Student: The target is the anti-sigma factor antagonist from Desulfomonile tiedjei.

Target sequence: MDSKEESELMEVERMDGVTIVHADERLDASMAPKLKSLIKELAQEQGVKLVLNLQKTRLIDSSGCGELVAALKTVFKNHGDMKIANPTPQANALFQLTRLHRILDIHESLESAVKSFQ

Starting binder: SEDIEEFFDELLEEFKEKAKTMSEEDLAEFFIERFKELLEKHPNMSEEEKNEVLDGFSDIAYIAAFDKSDDNPELYVNAMFFMYSLLFENN

Here is the predicted structure of the unmutated complex.
Amino acid sequence: MDSKEESELMEVERMDGVTIVHADERLDASMAPKLKSLIKELAQEQGVKLVLNLQKTRLIDSSGCGELVAALKTVFKNHGDMKIANPTPQANALFQLTRLHRILDIHESLESAVKSFQ
Amino acid sequence: SEDIEEFFDELLEEFKEKAKTMSEEDLAEFFIERFKELLEKHPNMSEEEKNEVLDGFSDIAYIAAFDKSDDNPELYVNAMFFMYSLLFENN
């Protein structure tokens, strides 16, 4: 497992063959490039199984939403998949407004998202 | 509704042609223009019809994001925000 533990990077862990990225409190224009770089690195693994855990994410905006779409595309290019776990009510409302819930695989718990890869 | 379904069938064909030459910025503006035309033709949409419209535009917009997006999927997210605002937040 190759994890990044720099102070400005999101925590990464592995569980049952699934790579879990724990997003920070913000997923916005300031954080979108950091997520993009991390996803590019993790998606170098062919067939990567990613879960983006939004449990801590209290602020998300259109830049963050745009990066979720870009991340999904990046992961798909190398035959992987990415799922979302633990969105806050605000994040869910935003996903519904933009209809991102129609293309993102959203789970209410981390365990559900990890199990869905089995 | 049947009229709304026909609108999106035509929009999809028009999108396929315009996507060959238009930038993402121009495509987003194209979606907004067609959205405004739809509003003019249907000034009294039910809530169910408004959701059908958002669903239809999102289906095409996110196809564009996957097919054509180089680094600007935010443009399509912003267009969806704008459409939602006009359909549900004013009147």

Tutor: Every structure and every effect on binding here is computed rather than measured.

Student: The binder's F66 rests against target L72, K73 and F76, its M80 against T98, and its Y84 against L97. Does the F66Q+M80W+Y84S variant still hold onto the target as well as before?

Tutor: No, it is predicted to hold on far less well. No reliable bound arrangement emerges. Losing two aromatic rings while adding bulk at 80 may spoil the fit, but the effects can't be separated.

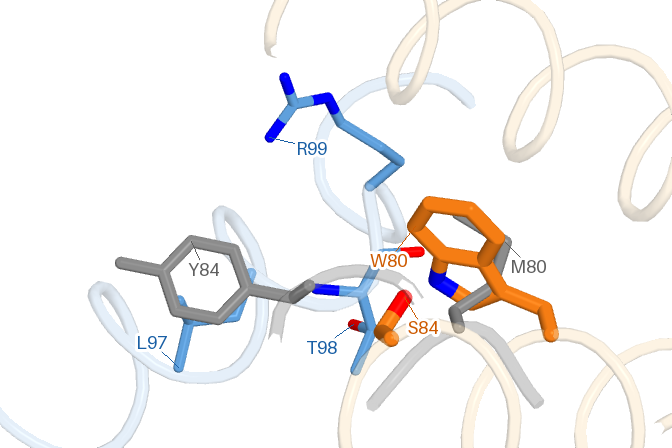
M80W+Y84S laid onto the earlier pose near target L97, T98 and R99, with old side chains gray, new ones orange and target residues blue. Each close-up shows one of several predicted models, with close polar atoms joined by dashes; some don't hold up in repeat predictions, and the text doesn't count them.

Student: Binder D55, in helix 3, forms salt bridges with target R99 and R102, and N78, in helix 4, hydrogen-bonds to target S62. Might D55Q+N78R make a weaker binder?

Tutor: Yes, a far weaker one in the prediction. Q55 hydrogen-bonds to R102, but the salt bridges are gone, and R78 only grazes S62. The target's arginines probably need a negative partner, and its serine may prefer a compact one.

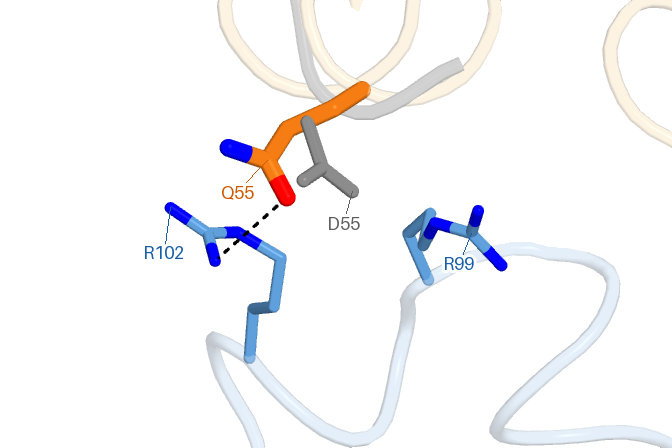
D55Q beside target R99 and R102.

Student: In helix 4, V77 contacts target S62, C65 and T98, while F81 contacts target L94 and L97. What's the binding outcome of V77H+F81S?

Tutor: A large predicted reduction, with no dependable placement of the binder. Polar replacements probably suit this largely nonpolar patch poorly, and serine is too small to cover the leucines.

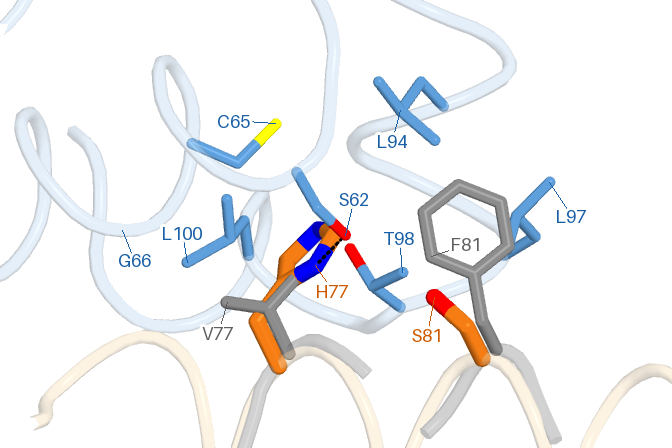
V77H+F81S with target S62, C65, L94, L97 and T98.

Student: Binder S58 lies against target R99, F66 against the patch around target F76, and N78 bonds to target S62. Does S58Q+F66Y+N78H hold on as well as before?

Tutor: No, its predicted hold is much poorer. The complex is too uncertain to read contacts from. All three side chains grow, so crowding is one possibility.

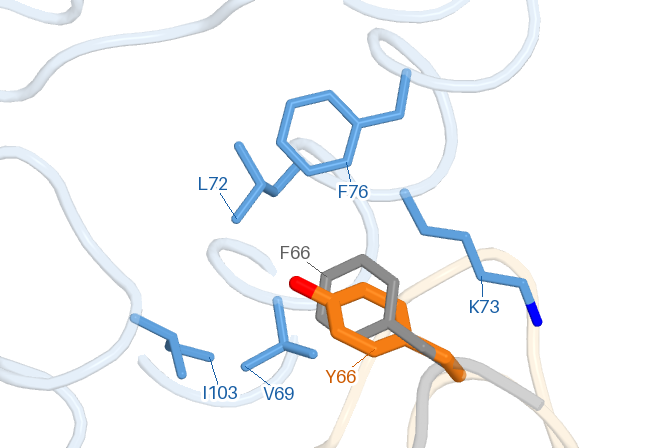
F66Y laid onto the earlier pose near target L72, K73 and F76.

Student: Binder D55 pairs with the target arginines, V77 sits against target C65 and its neighbors, and loop residue S69 has no steady partner. Would D55W+S69Q+V77Y weaken binding?

Tutor: Yes, predicted binding is far weaker, and no trustworthy pose appears. Tryptophan removes the charge at 55, and tyrosine may be too large for the valine's space.

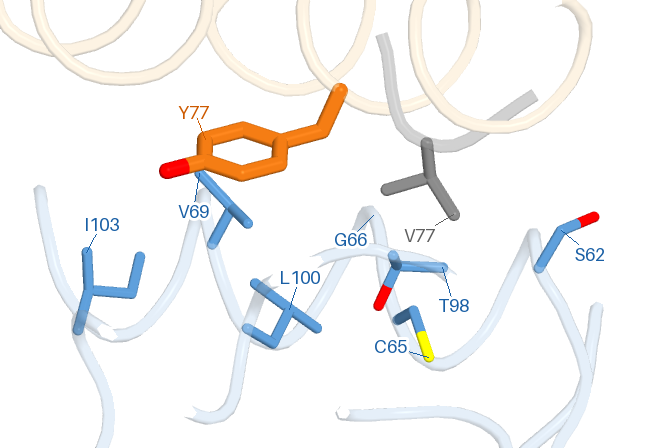
V77Y with target S62, C65, V69 and T98.

Student: A19 in helix 1 and F31 in helix 2 make no consistent target contact. What comes of A19I+F31L?

Tutor: A predicted improvement, so this variant becomes the template for further mutations. Neither new residue engages the target, so contacts don't explain the gain. Altered packing within the binder is a possibility.

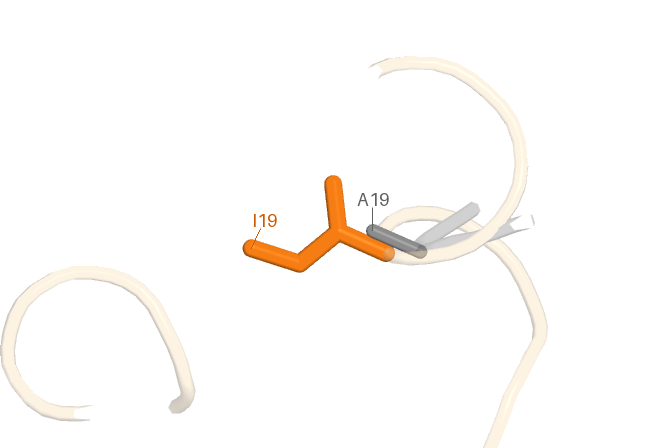
A19I, with no target residue close enough to draw.

Student: Binder M80 touches target T98, and Y84 touches target L97. Does M80Q+Y84H hold on as well as this template?

Tutor: No, it is predicted to hold on less well. Both new residues keep the same partners. Their greater polarity might make that packing less favorable, though the contacts show no clear cause.

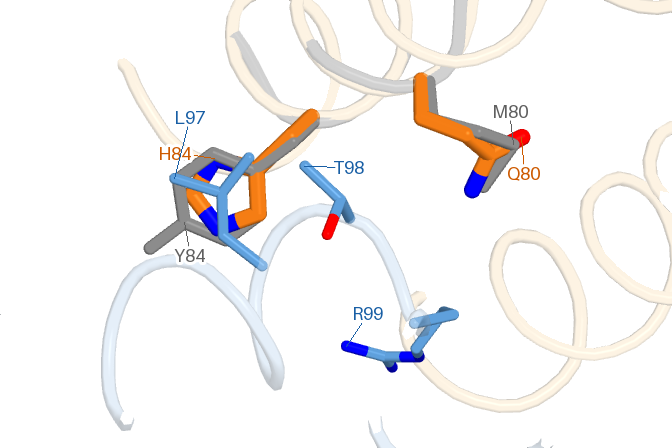
M80Q+Y84H near target L97, T98 and R99.

Student: Binder S58 meets target R99, Y84 meets target L97, and D67 has no steady contact. I wonder whether S58A+D67E+Y84H makes a weaker binder.

Tutor: Not weaker, just about equivalent in the prediction, so the template stays. A58 and H84 preserve the contacts, and E67 finds no partner. The serine hydroxyl seems dispensable, and histidine at 84 looks tolerable here.

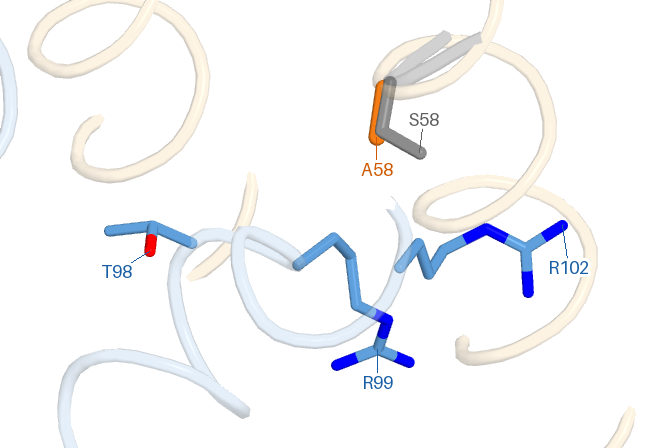
S58A near target T98, R99 and R102.

Student: In helix 4, P73 sits on target G66, V69 and A70, while L86 has no lasting contact. What's the outcome of P73A+L86E?

Tutor: No meaningful predicted shift, and neither mutation is kept. A73 loses A70 but retains G66 and V69, and E86 stays out of the interface. A small side chain appears sufficient against this stretch of target helix.

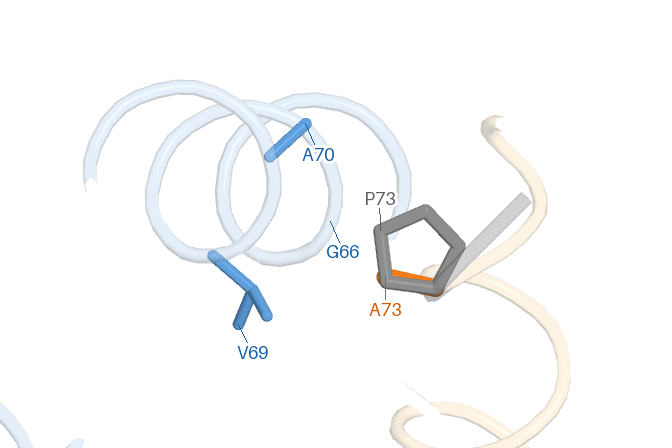
P73A against target G66, V69 and A70.

Student: With binder P73 on that same stretch and Y84 on target L97, does P73A+Y84H still hold on as well?

Tutor: Yes, about as well by prediction, leaving the template unchanged. A73 again meets target G66 and V69, and histidine's ring still lies on L97, which probably preserves enough packing.

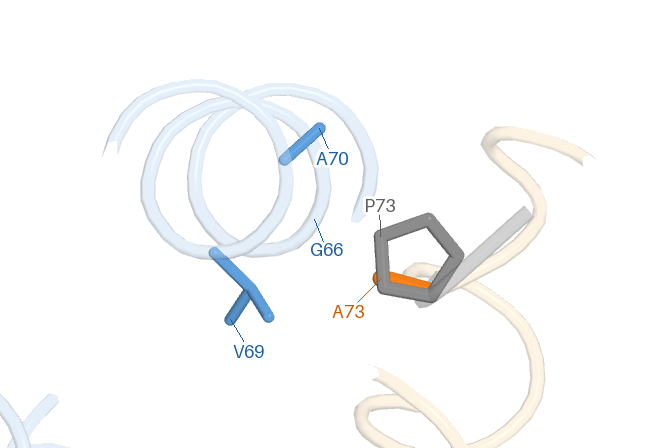
P73A beside target G66, V69 and A70.

Student: In the template, D67 has no steady partner, P73 covers target G66, V69 and A70, and F81 touches only target L97. Might D67Q+P73A+F81M be weaker?

Tutor: Not weaker; predicted to be stronger, in fact, and it becomes the template. M81 reaches target L94, L97 and T98, Q67 brushes target K73, and A73 keeps G66 and V69. Flexible methionine may fit the leucine patch better than a rigid ring, although no variant tests it alone.

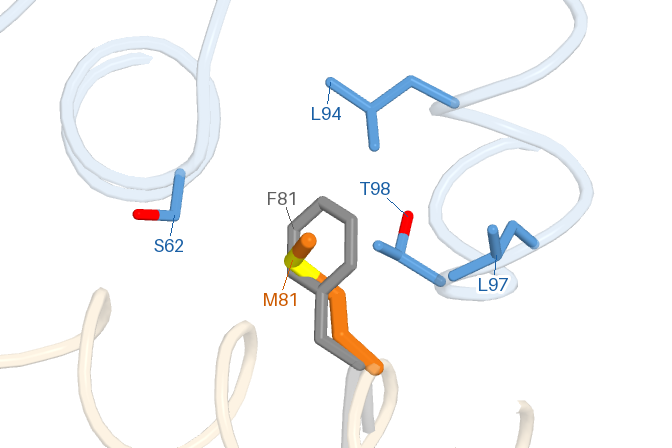
F81M with target S62, L94, L97 and T98.

Student: D9, E33 and E47, in helices 1, 2 and 3, lack steady target contacts. What does D9K+E33K+E47R do to binding?

Tutor: Nothing meaningful in the prediction, and it isn't carried forward. The new residues also stay clear of the target, which probably explains why three charge reversals matter so little.

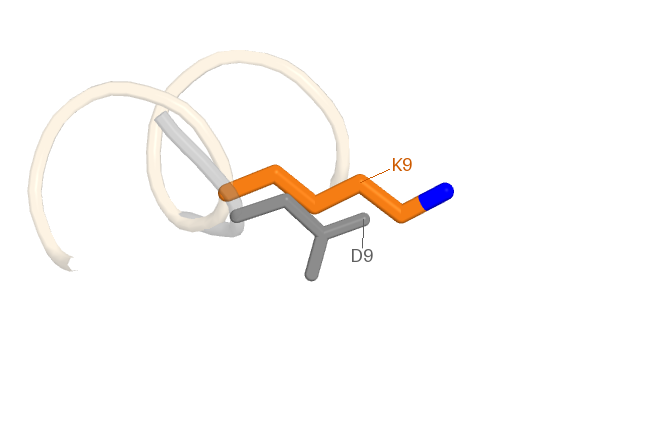
D9K, with no target residue near enough to show.

Student: Binder A65 skims target V69 and K73, while E74 hydrogen-bonds to target S62 and S63, including the S63 backbone. Does A65Y+E74S hold on as well as the template?

Tutor: No, it is expected to hold on far less well. Y65 gains packing on target V69, A70 and K73, plus a backbone hydrogen bond to K73, but S74 scarcely reaches target S62 and G66. Losing glutamate's hydrogen bonds likely outweighs the added packing.

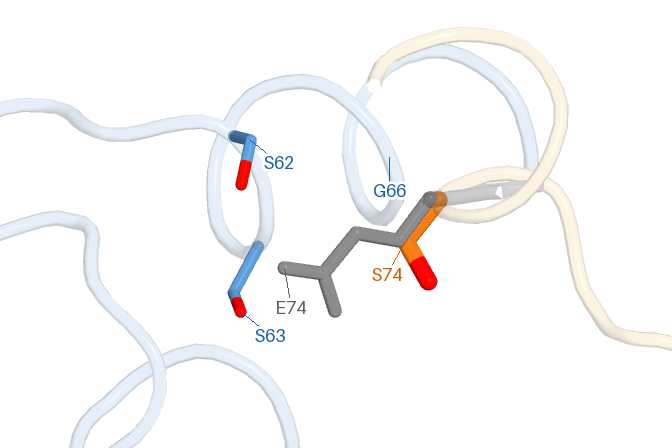
E74S near target S62, S63 and G66.

Student: Binder S69 now grazes target K73, with M80 on target T98 and Y84 on target L97. Would S69P+M80Q+Y84H make a weaker binder?

Tutor: Not weaker, just comparable in the prediction, so the template stands. All three keep their partners. Elsewhere, binder D70 gains a backbone hydrogen bond to target K73, and binder D71 and V77 settle against target A70 and T98, respectively. Proline may reshape the loop and offset the earlier cost of M80Q+Y84H, but the template has changed too.

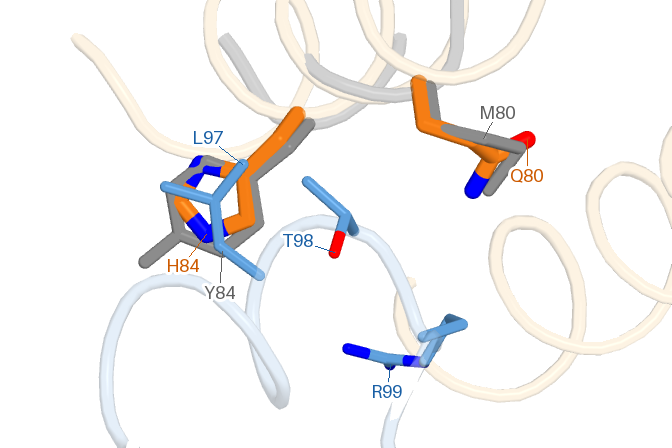
M80Q+Y84H beside target L97, T98 and R99.

Student: Binder D59 forms a salt bridge with target R102, K68 makes a backbone hydrogen bond to target K73, and Y84 rests on target L97. What's the outcome of D59E+K68D+Y84I?

Tutor: A large reduction in predicted binding. E59 loses R102, and D68 only brushes K73, although I84 contacts target L97 and T98. Binder E74 also loses its bond to the target S63 backbone, and M81 leaves L97. Keeping the charge at 59 may be insufficient when the length changes, though the other mutations could share the blame.

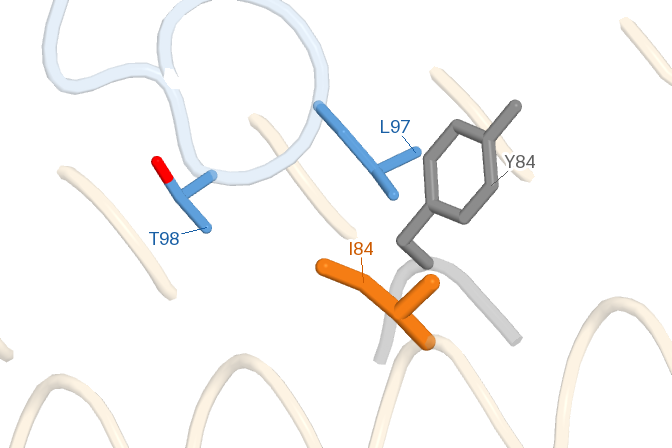
Y84I against target L97 and T98.

Student: Binder Q67 lightly touches target K73, and N78 bonds to target S62. Does Q67E+N78Q hold on as well as before?

Tutor: Yes, its computed hold is about the same, and the template stays. E67 loses that faint contact, while Q78 keeps the hydrogen bond. Retaining an amide probably helps, since the earlier arginine lost this bond.

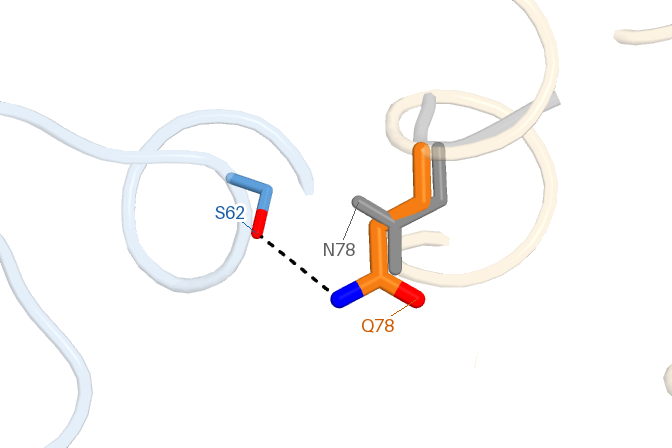
N78Q beside target S62.

Student: Binder L54 leans on target R99, D55 pairs with target R99 and R102, and A73 meets target G66 and V69. Might L54M+D55M+A73M weaken binding?

Tutor: Yes, it is predicted to be far weaker. M54 keeps R99, and M73 adds target A70. M55 touches R102 and makes a backbone hydrogen bond to it, and binder S58 bonds to R102 too, but the salt bridges at 55 vanish. Binder D71 also loses its salt bridge to target K36, and E74 its bond to the target S63 backbone. The missing charge is a likely cause, and bulk at 73 may shift the binder.

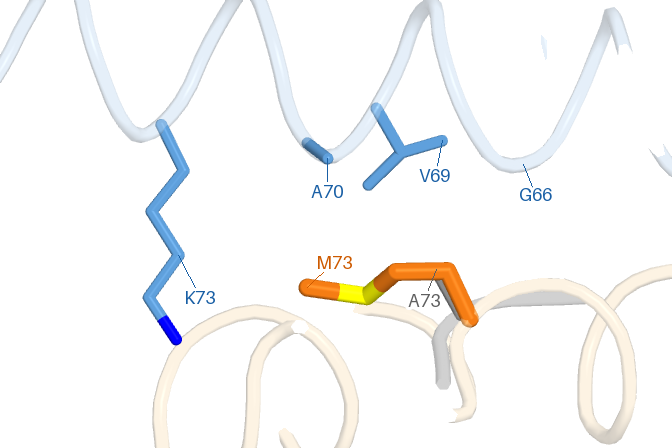
A73M with target G66, V69, A70 and K73.

Student: Which design comes out best overall?

Tutor: The predictions favor the template carrying A19I+F31L+D67Q+P73A+F81M, whose interface is modelled with confidence.

Final binder: SEDIEEFFDELLEEFKEKIKTMSEEDLAEFLIERFKELLEKHPNMSEEEKNEVLDGFSDIAYIAAFQKSDDNAELYVNAMMFMYSLLFENN

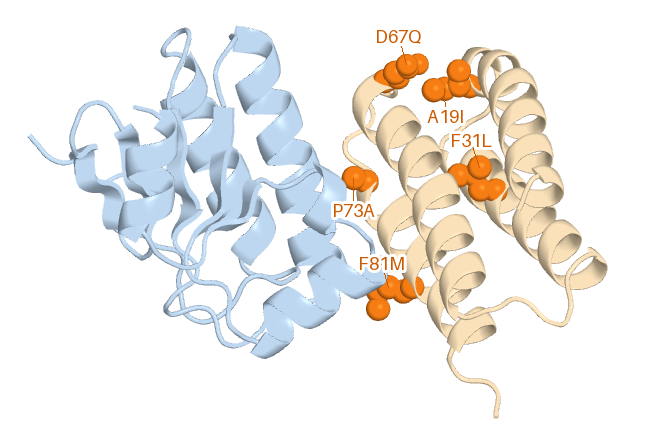
The final complex, with the target pale blue, the binder pale orange and side chains that differ from the start as orange spheres.

Student: What does this target want from a binder?

Tutor: The predictions favor polar anchors around nonpolar packing. On helix 3, that means aspartates at 55 and 59 facing the target's R99 and R102 pair. On helix 4, it means glutamate at 74 for target S62 and S63, with an amide at 78. Between the helices, binder D71 pairs with target K36, and K68 makes a backbone bond to target K73.

For packing, the favored binder has aromatic Y62, never varied, on target L100 and I103, and F66 on target V69, L72, K73 and F76. It has a small residue at 73, compact valine at 77, and methionines at 80 and 81 covering the patch of target L94, L97 and T98. Position 84 can take tyrosine or, in several combinations, histidine.

Because the mutations come in groups, these preferences are inferences. The predictions argue against neutralizing binder D55, shortening E74, or putting large rings at 77, and extra packing elsewhere does not rescue the variants that lose their polar anchors.